Changes to an antibody Fv against a CopC domain protein

The site on this CopC domain-containing protein, from the Terrabacteria group, posed a mixed chemical problem. Its strands and loops placed leucine and valine beside acidic and polar side chains, so a binder had to cover greasy surface without leaving polar groups buried and unpaired. All structures and outcomes below were predicted computationally, and none was tested by experiment.

Target: MWLGLTPPAGAHAFLSGSDPAPEAVLDDLPGAVRLSFSEPVEVNASLFKVYPLAADDDLLRLKAAAGQLVSRVLRQRGDEDQRADAGVAADRGASSEIQILLKEGLAPGPYVVMWRVLSVDTHVTEGFFVFIVQPAGEE

Starting design: VH: EVQLQQSGAELVKPGASVKLSCTASGFTITTHFIHWVKQRPEQGLEWIGRIHLELGYIKYDPKFQGKATITADTSSNSAYLQLSSLTSEDTAVYYCSRTGDSGSLEYWGQGTLVTVSA VL: DIQMTQSPSSLSASLGGKVTITCKASQDIRRSLAWYQHKPGKGPRLLIHYASSLEPGIPSRFSGSGSGRDYSFSISNLEPEDIATYYCLQQRGTSTFGGGTKLEIK

The predicted pose of the binder on its target:
């Protein structure tokens, strides 16, 4: 089908940066997760969550477990007690920079950051990444 | 086949309210963006706002804040435009539209004439 | 809010001729702009999305171009059915129609 009329890509929002970076290994839990998107996203029509993951030394199994969890919980309502995040820092509009606040007292271990975002051009995209917080080790 | 059927013409008095409907066939209205557009004689087209109920999205042109209320209802498979505190400036044809895959307004209802007259 | 300035407000042209209509946005809209044809008694018709992408079934004599704040729409080989009012619509954030261009065939 050589002459297919494919619509040009609209302005989709995809992750262009983050802190922590995807698959980062950290010594301490951050107070927040920051996400940068390639387009502004409509904060009130977007979902952002952070969940703890069960420990696993194998990064591939960890990422697979993260993907399975995302498929179950990303759109789930009423899950505040299961999440590691305390929601998005207040912003009442569209932004390409998102700050997800983390709860206090979180344990070391792996976490998944997940989202479903609506771009200002009204395109929906989803994604996730993991990061790992090492237990306090060396004295 | 995607179709949008709008409610019939309205003749209303100044100060009243009116609620217009836009019923979808061939798709589920709450899972798509529905836009409302005003067309006055000699004034051209004006975008009123859009809704996507599943995403929890409602947005209005600032000129219509307080004038227009857009809602959608799964059971009737319909979107609604309510206009309040009607004046002669509200006399217009009102269109509903659904976006296509590109995000542009591909599918249109036939329009509803609202006439505001003492 | 983004303002859209559409020019001209009216045009008169000959059959077989070419016309060009412009829309200028008050800020960069990243090609999030479409062109519509509107005839009395009918709903508007989408012609072009994303500044330059022709909708299925729309003749290739219709074209669009532009980026940033500046966008153009042209009809070549004008036919009688092209008598209509034409509008741009930007859809970045909110949406805003241009003021429209009434096309007449002389």

Binder residues carry HC (heavy chain) or LC (light chain), and all others belong to the target. Numbering is sequential along each chain.

1. The variant combined HC Y57S and HC D101G. HC Tyr57, in CDR-H2, had rested against target Glu42, Ala45 and Leu118, while HC Asp101, in CDR-H3, only grazed His123. The changes were predicted to destabilize the complex greatly, and the starting sequence remained the working design. No reliable pose emerged. Serine probably could not cover the surface that the ring had, though neither change was tested alone.

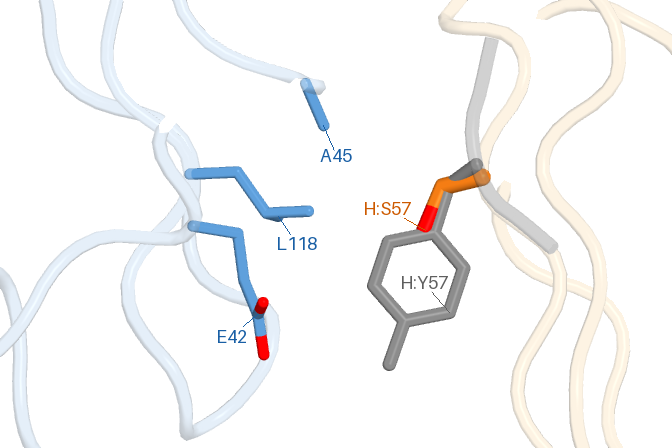
HC Y57S beside target Glu42, Ala45 and Leu118, with the old side chain gray, the new one orange and target residues blue. The close-ups each come from a single predicted structure, whose polar contacts are dashed; the text goes by what most predictions agree on, which may be fewer bonds.

2. LC Y50R was paired with LC R92P. LC Tyr50, in CDR-L2, had brushed target Ala9. LC Arg92, in CDR-L3, had formed salt bridges with Glu39 and Asp121 and lain against Val120. Predicted affinity was severely compromised, and the pair was dropped. The binder could not be placed with confidence. Proline removes the charge and restricts the backbone, either of which may have hurt.

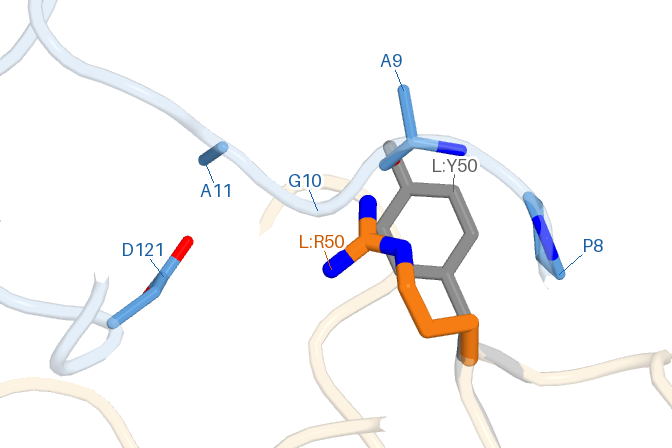
LC Y50R, overlaid on the earlier design's pose, near target Ala9, Gly10 and Asp121.

3. LC S53L came with LC G93V. LC Ser53, in CDR-L2, had no lasting target contact, whereas LC Gly93, in CDR-L3, shared a backbone-to-backbone hydrogen bond with Val120. The modelled hold on the target loosened sharply, and neither change was kept. No dependable pose was found, but a branched side chain could have crowded that close backbone approach.

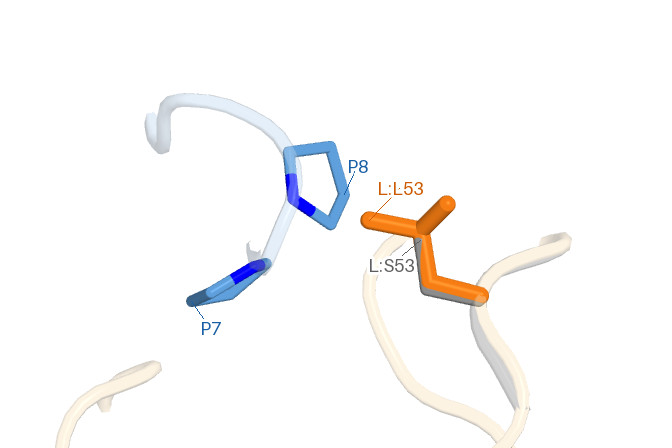
LC S53L, overlaid on the earlier design's pose, near target Pro7 and Pro8.

4. LC Y50S and LC R92L replaced the ring near target Ala9 and the arginine that met Glu39, Asp121 and Val120. The computed complex was strongly destabilized, and the variant was set aside. Its pose was uncertain. Leucine offers nothing to carboxylates, a plausible cost that could not be separated from the loss of the ring.

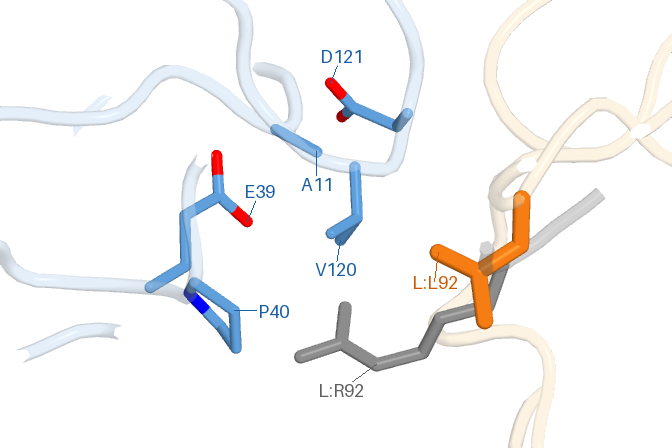
LC R92L with target Glu39, Val120 and Asp121.

5. HC G103K was combined with LC Q91N. HC Gly103, in CDR-H3, had made no steady contact, and LC Gln91, in CDR-L3, had only skimmed target Val120 and Asp121. Predicted affinity improved, and this became the working design. HC Lys103 lay against Thr122 and His123, while LC Asn91 hydrogen-bonded to Thr122 and the Asp121 backbone. The shorter amide seemed better placed for these polar groups, and lysine added packing, so either could have contributed.

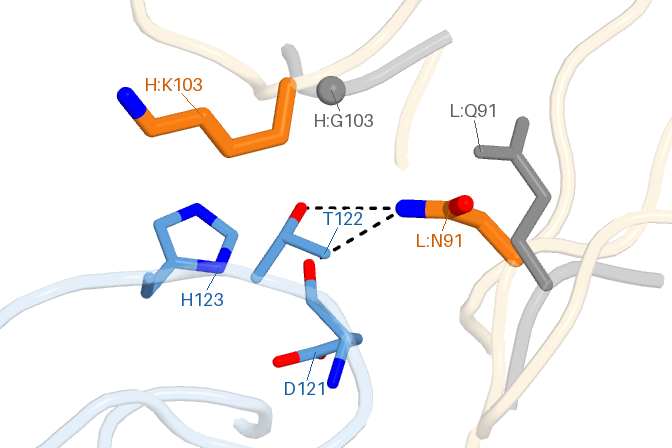
LC Q91N and HC G103K with target Asp121, Thr122 and His123.

6. HC G56D accompanied LC R92Y. HC Gly56, in CDR-H2, had no regular partner, and LC Arg92 by now paired with target Glu39 and touched Val120. The predicted hold tightened, and both changes were carried forward. LC Tyr92 kept the Val120 contact, HC Asp56 stayed unengaged, and HC Ser102 gained a backbone hydrogen bond to His123. The salt bridge thus appeared dispensable, perhaps because a ring suited the surface around Val120.

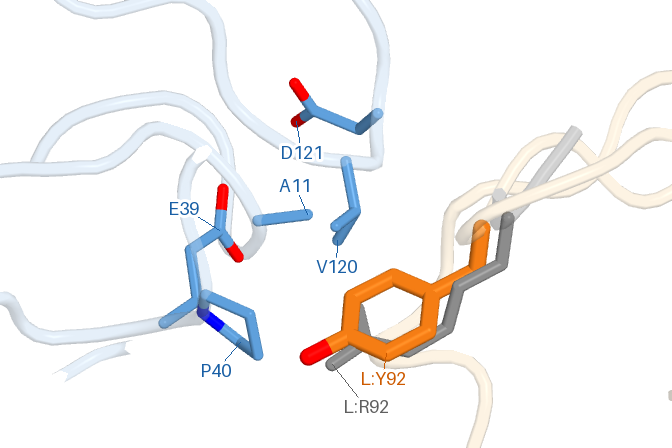
LC R92Y with target Glu39, Pro40 and Val120.

7. The variant carried LC Y50H and LC N91D. LC Tyr50 had come to rest on target Gly10 and hydrogen-bond to its backbone, while LC Asn91 bonded to Asp121 and Thr122. The pair greatly destabilized the modelled complex and was discarded. LC His50 lost steady contact, and LC Asp91 merely grazed Val120 and Asp121. HC Arg50 and HC Lys103 also left Thr122, and HC Ser102 lost its His123 bond. Aspartate cannot donate hydrogen bonds as asparagine does, and Asp121 may have repelled it.

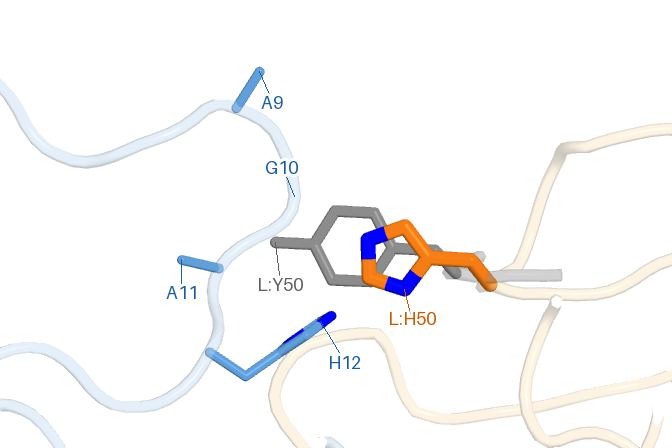
LC Y50H with target Ala9, Gly10, Ala11 and His12.

8. LC Y92F and LC G93S altered neighbours that met target Val120 through packing and a backbone hydrogen bond, respectively. Computed affinity fell steeply, so the working design stood. No trustworthy pose was available to explain this. Losing glycine was a suspect, as in variant 3, but the tyrosine hydroxyl might also have mattered.

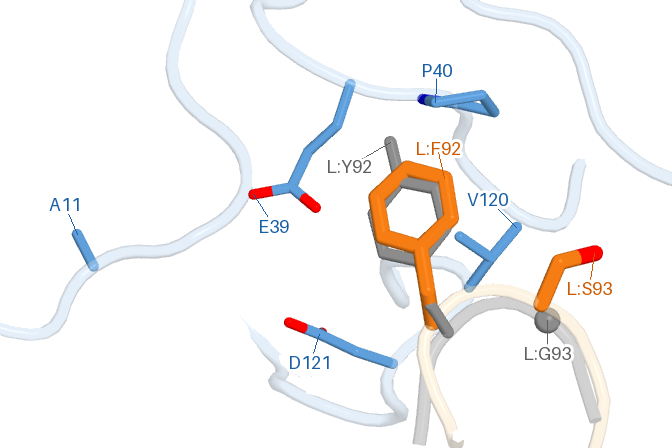
LC Y92F and LC G93S with target Glu39, Val120 and Asp121.

9. HC R50Y, HC K103N and LC R30A were made together. HC Arg50, in CDR-H2, had leaned on target Thr122, and HC Lys103 on Thr122 and His123. LC Arg30, in CDR-L1, had brushed Gly10, Ala11, Ser38 and Glu39. The expected hold loosened, and none was retained. HC Tyr50 still met Thr122, HC Asn103 hydrogen-bonded to His123 and the Thr122 backbone, and LC Ala30 had no steady partner. Gains elsewhere included a salt bridge from HC Asp56 to Arg77, but HC Tyr57 left Glu42 and HC Ser102 lost its His123 bond. The new contacts apparently did not repay the rearrangement.

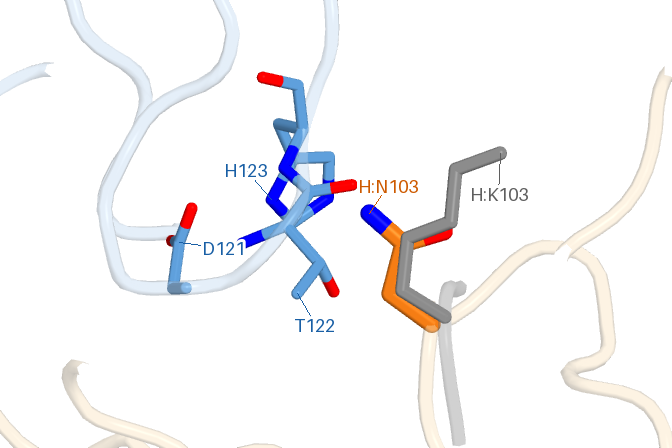
HC K103N with target Asp121, Thr122 and His123.

10. HC S102E and HC E106L, in CDR-H3, joined LC T94V, in CDR-L3. Of the old residues, only HC Ser102 had engaged the target, through its backbone bond to His123. The changes stabilized the predicted complex and entered the working design. HC Glu102 just reached His123, the other new residues made no lasting contact, and LC Tyr92 gained packing against Glu39. These contacts did not clearly explain the gain.

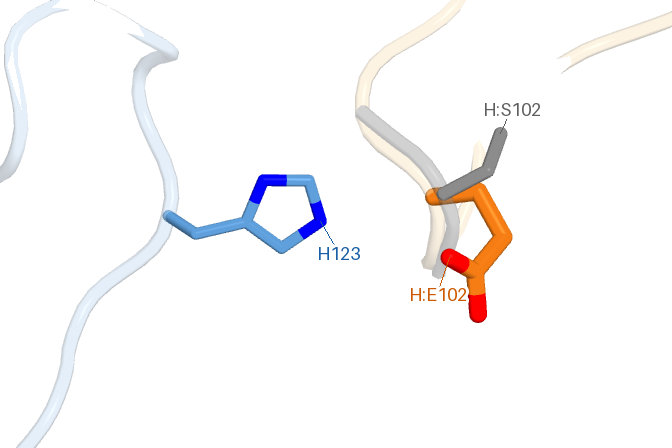
HC S102E with target His123.

11. HC E102D was paired with LC Y50R. HC Glu102 had lightly touched target His123, and LC Tyr50 had lain on Gly10. Predicted affinity was roughly conserved, and the working design stayed. HC Asp102 made a backbone hydrogen bond to His123, and LC Arg50 bonded to the Gly10 backbone. Tolerance of arginine here suggested that proline had been the larger problem in variant 2.

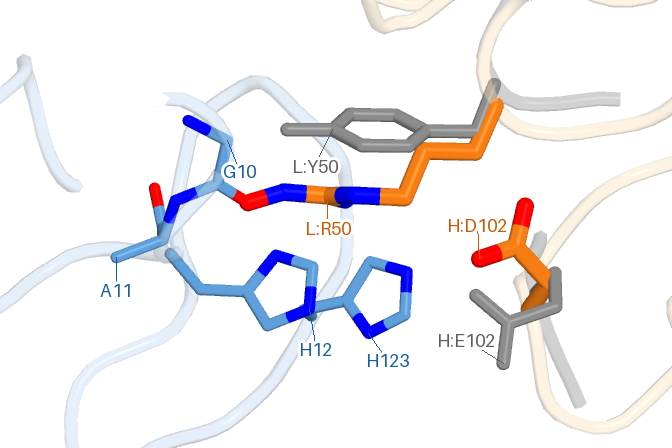
LC Y50R and HC E102D with target Gly10, His12 and His123.

12. The variant combined HC F33Y, HC K103S and LC Y50Q. HC Phe33, in CDR-H1, had covered target Leu118 and Thr122, HC Lys103 had met Thr122 and His123, and LC Tyr50 had touched Gly10. The modelled hold loosened greatly, and the changes were dropped. HC Tyr33 hydrogen-bonded to the Thr122 backbone but left Leu118. HC Ser103 bonded to Thr122 and His123, LC Gln50 disengaged, and HC Leu55 reached Val124. Hydrogen bonds, which must compete with water, were probably a poor exchange for the lost packing.

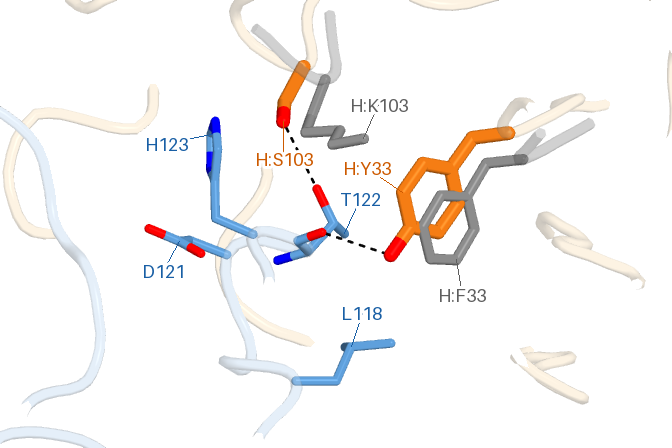
HC K103S and HC F33Y with target Leu118, Thr122 and His123.

13. HC D101N came with LC G93R. HC Asp101 had grazed target His123, and LC Gly93 had held its backbone bond to Val120. The computed complex was much less stable, and the variant was not kept. HC Asn101 still grazed His123, while LC Arg93 packed against Val120 without the backbone bond. LC Tyr92 gained hydrogen bonds to Glu39 and Asp121, but LC Asn91 lost its own, and LC Arg30 lost a bond to the Ser38 backbone. Adding a side chain at LC 93 likely shifted the loop.

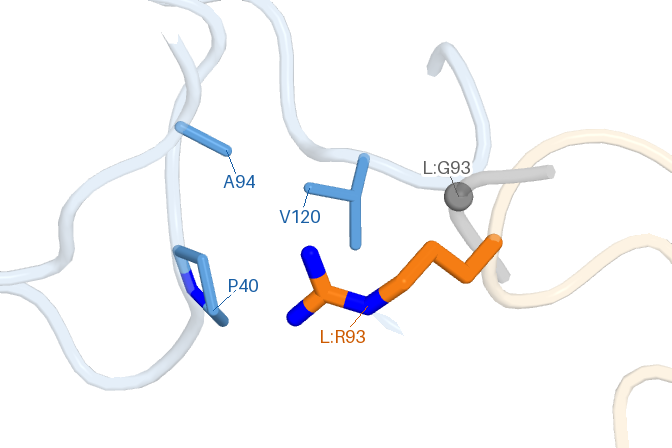
LC G93R with target Pro40, Ala94 and Val120.

14. HC T31D, in CDR-H1, and HC G100S, in CDR-H3, replaced residues with no persistent target contact. Expected affinity was about the same, and the working design was retained. Neither new residue engaged the target. HC Glu54 gained a salt bridge to Arg116, perhaps too exposed to water to add much.

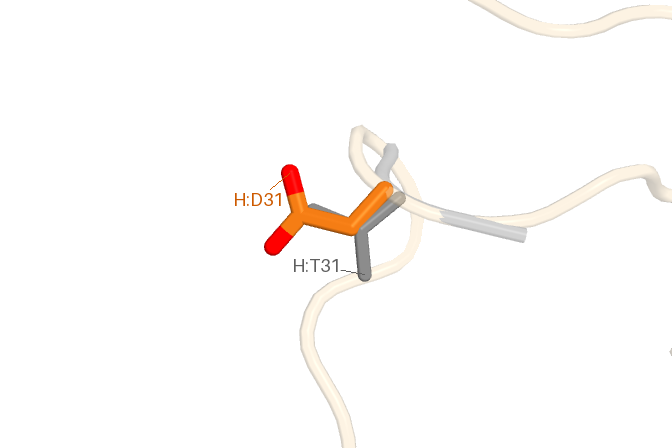
HC T31D, with no target residue near enough to draw.

The best design overall was variant 10, predicted to bind far better than the start. It carried HC G56D, S102E, G103K and E106L, with LC Q91N, R92Y and T94V.

Final design: VH: EVQLQQSGAELVKPGASVKLSCTASGFTITTHFIHWVKQRPEQGLEWIGRIHLELDYIKYDPKFQGKATITADTSSNSAYLQLSSLTSEDTAVYYCSRTGDEKSLLYWGQGTLVTVSA VL: DIQMTQSPSSLSASLGGKVTITCKASQDIRRSLAWYQHKPGKGPRLLIHYASSLEPGIPSRFSGSGSGRDYSFSISNLEPEDIATYYCLQNYGVSTFGGGTKLEIK

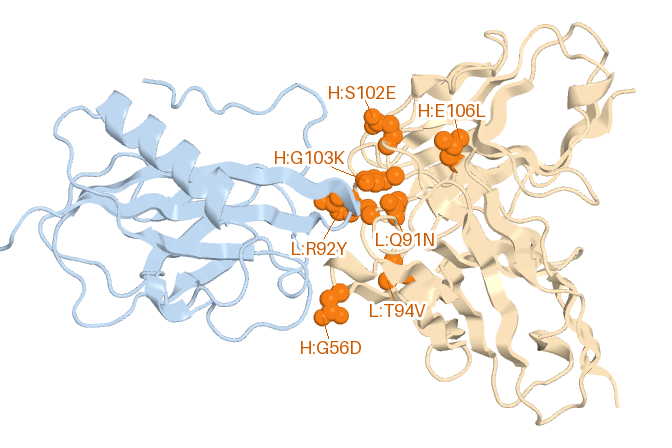
The final complex, with the target pale blue, the binder pale orange and side chains that differ from the start as orange spheres.

The predictions favored a binder built around target Leu118 to His123, although every change was judged alongside others. In CDR-L3, they favored a short neutral amide at LC 91 for Asp121 and Thr122, tyrosine at LC 92 against Glu39 and Val120, and glycine at LC 93 for the backbone bond. Packing came from HC Phe33, HC Leu55 and HC Tyr57 around Leu118, and from the long side chains of HC Arg50 and HC Lys103 at Thr122. At the edges, HC Lys59 paired with Glu42, LC Arg30 bonded to Ser38, and either tyrosine or arginine at LC 50 reached Gly10. The predictions disfavored variants that replaced LC Gly93, put an acid at LC 91 or proline at LC 92, or traded packing side chains for small polar ones, even when new hydrogen bonds formed.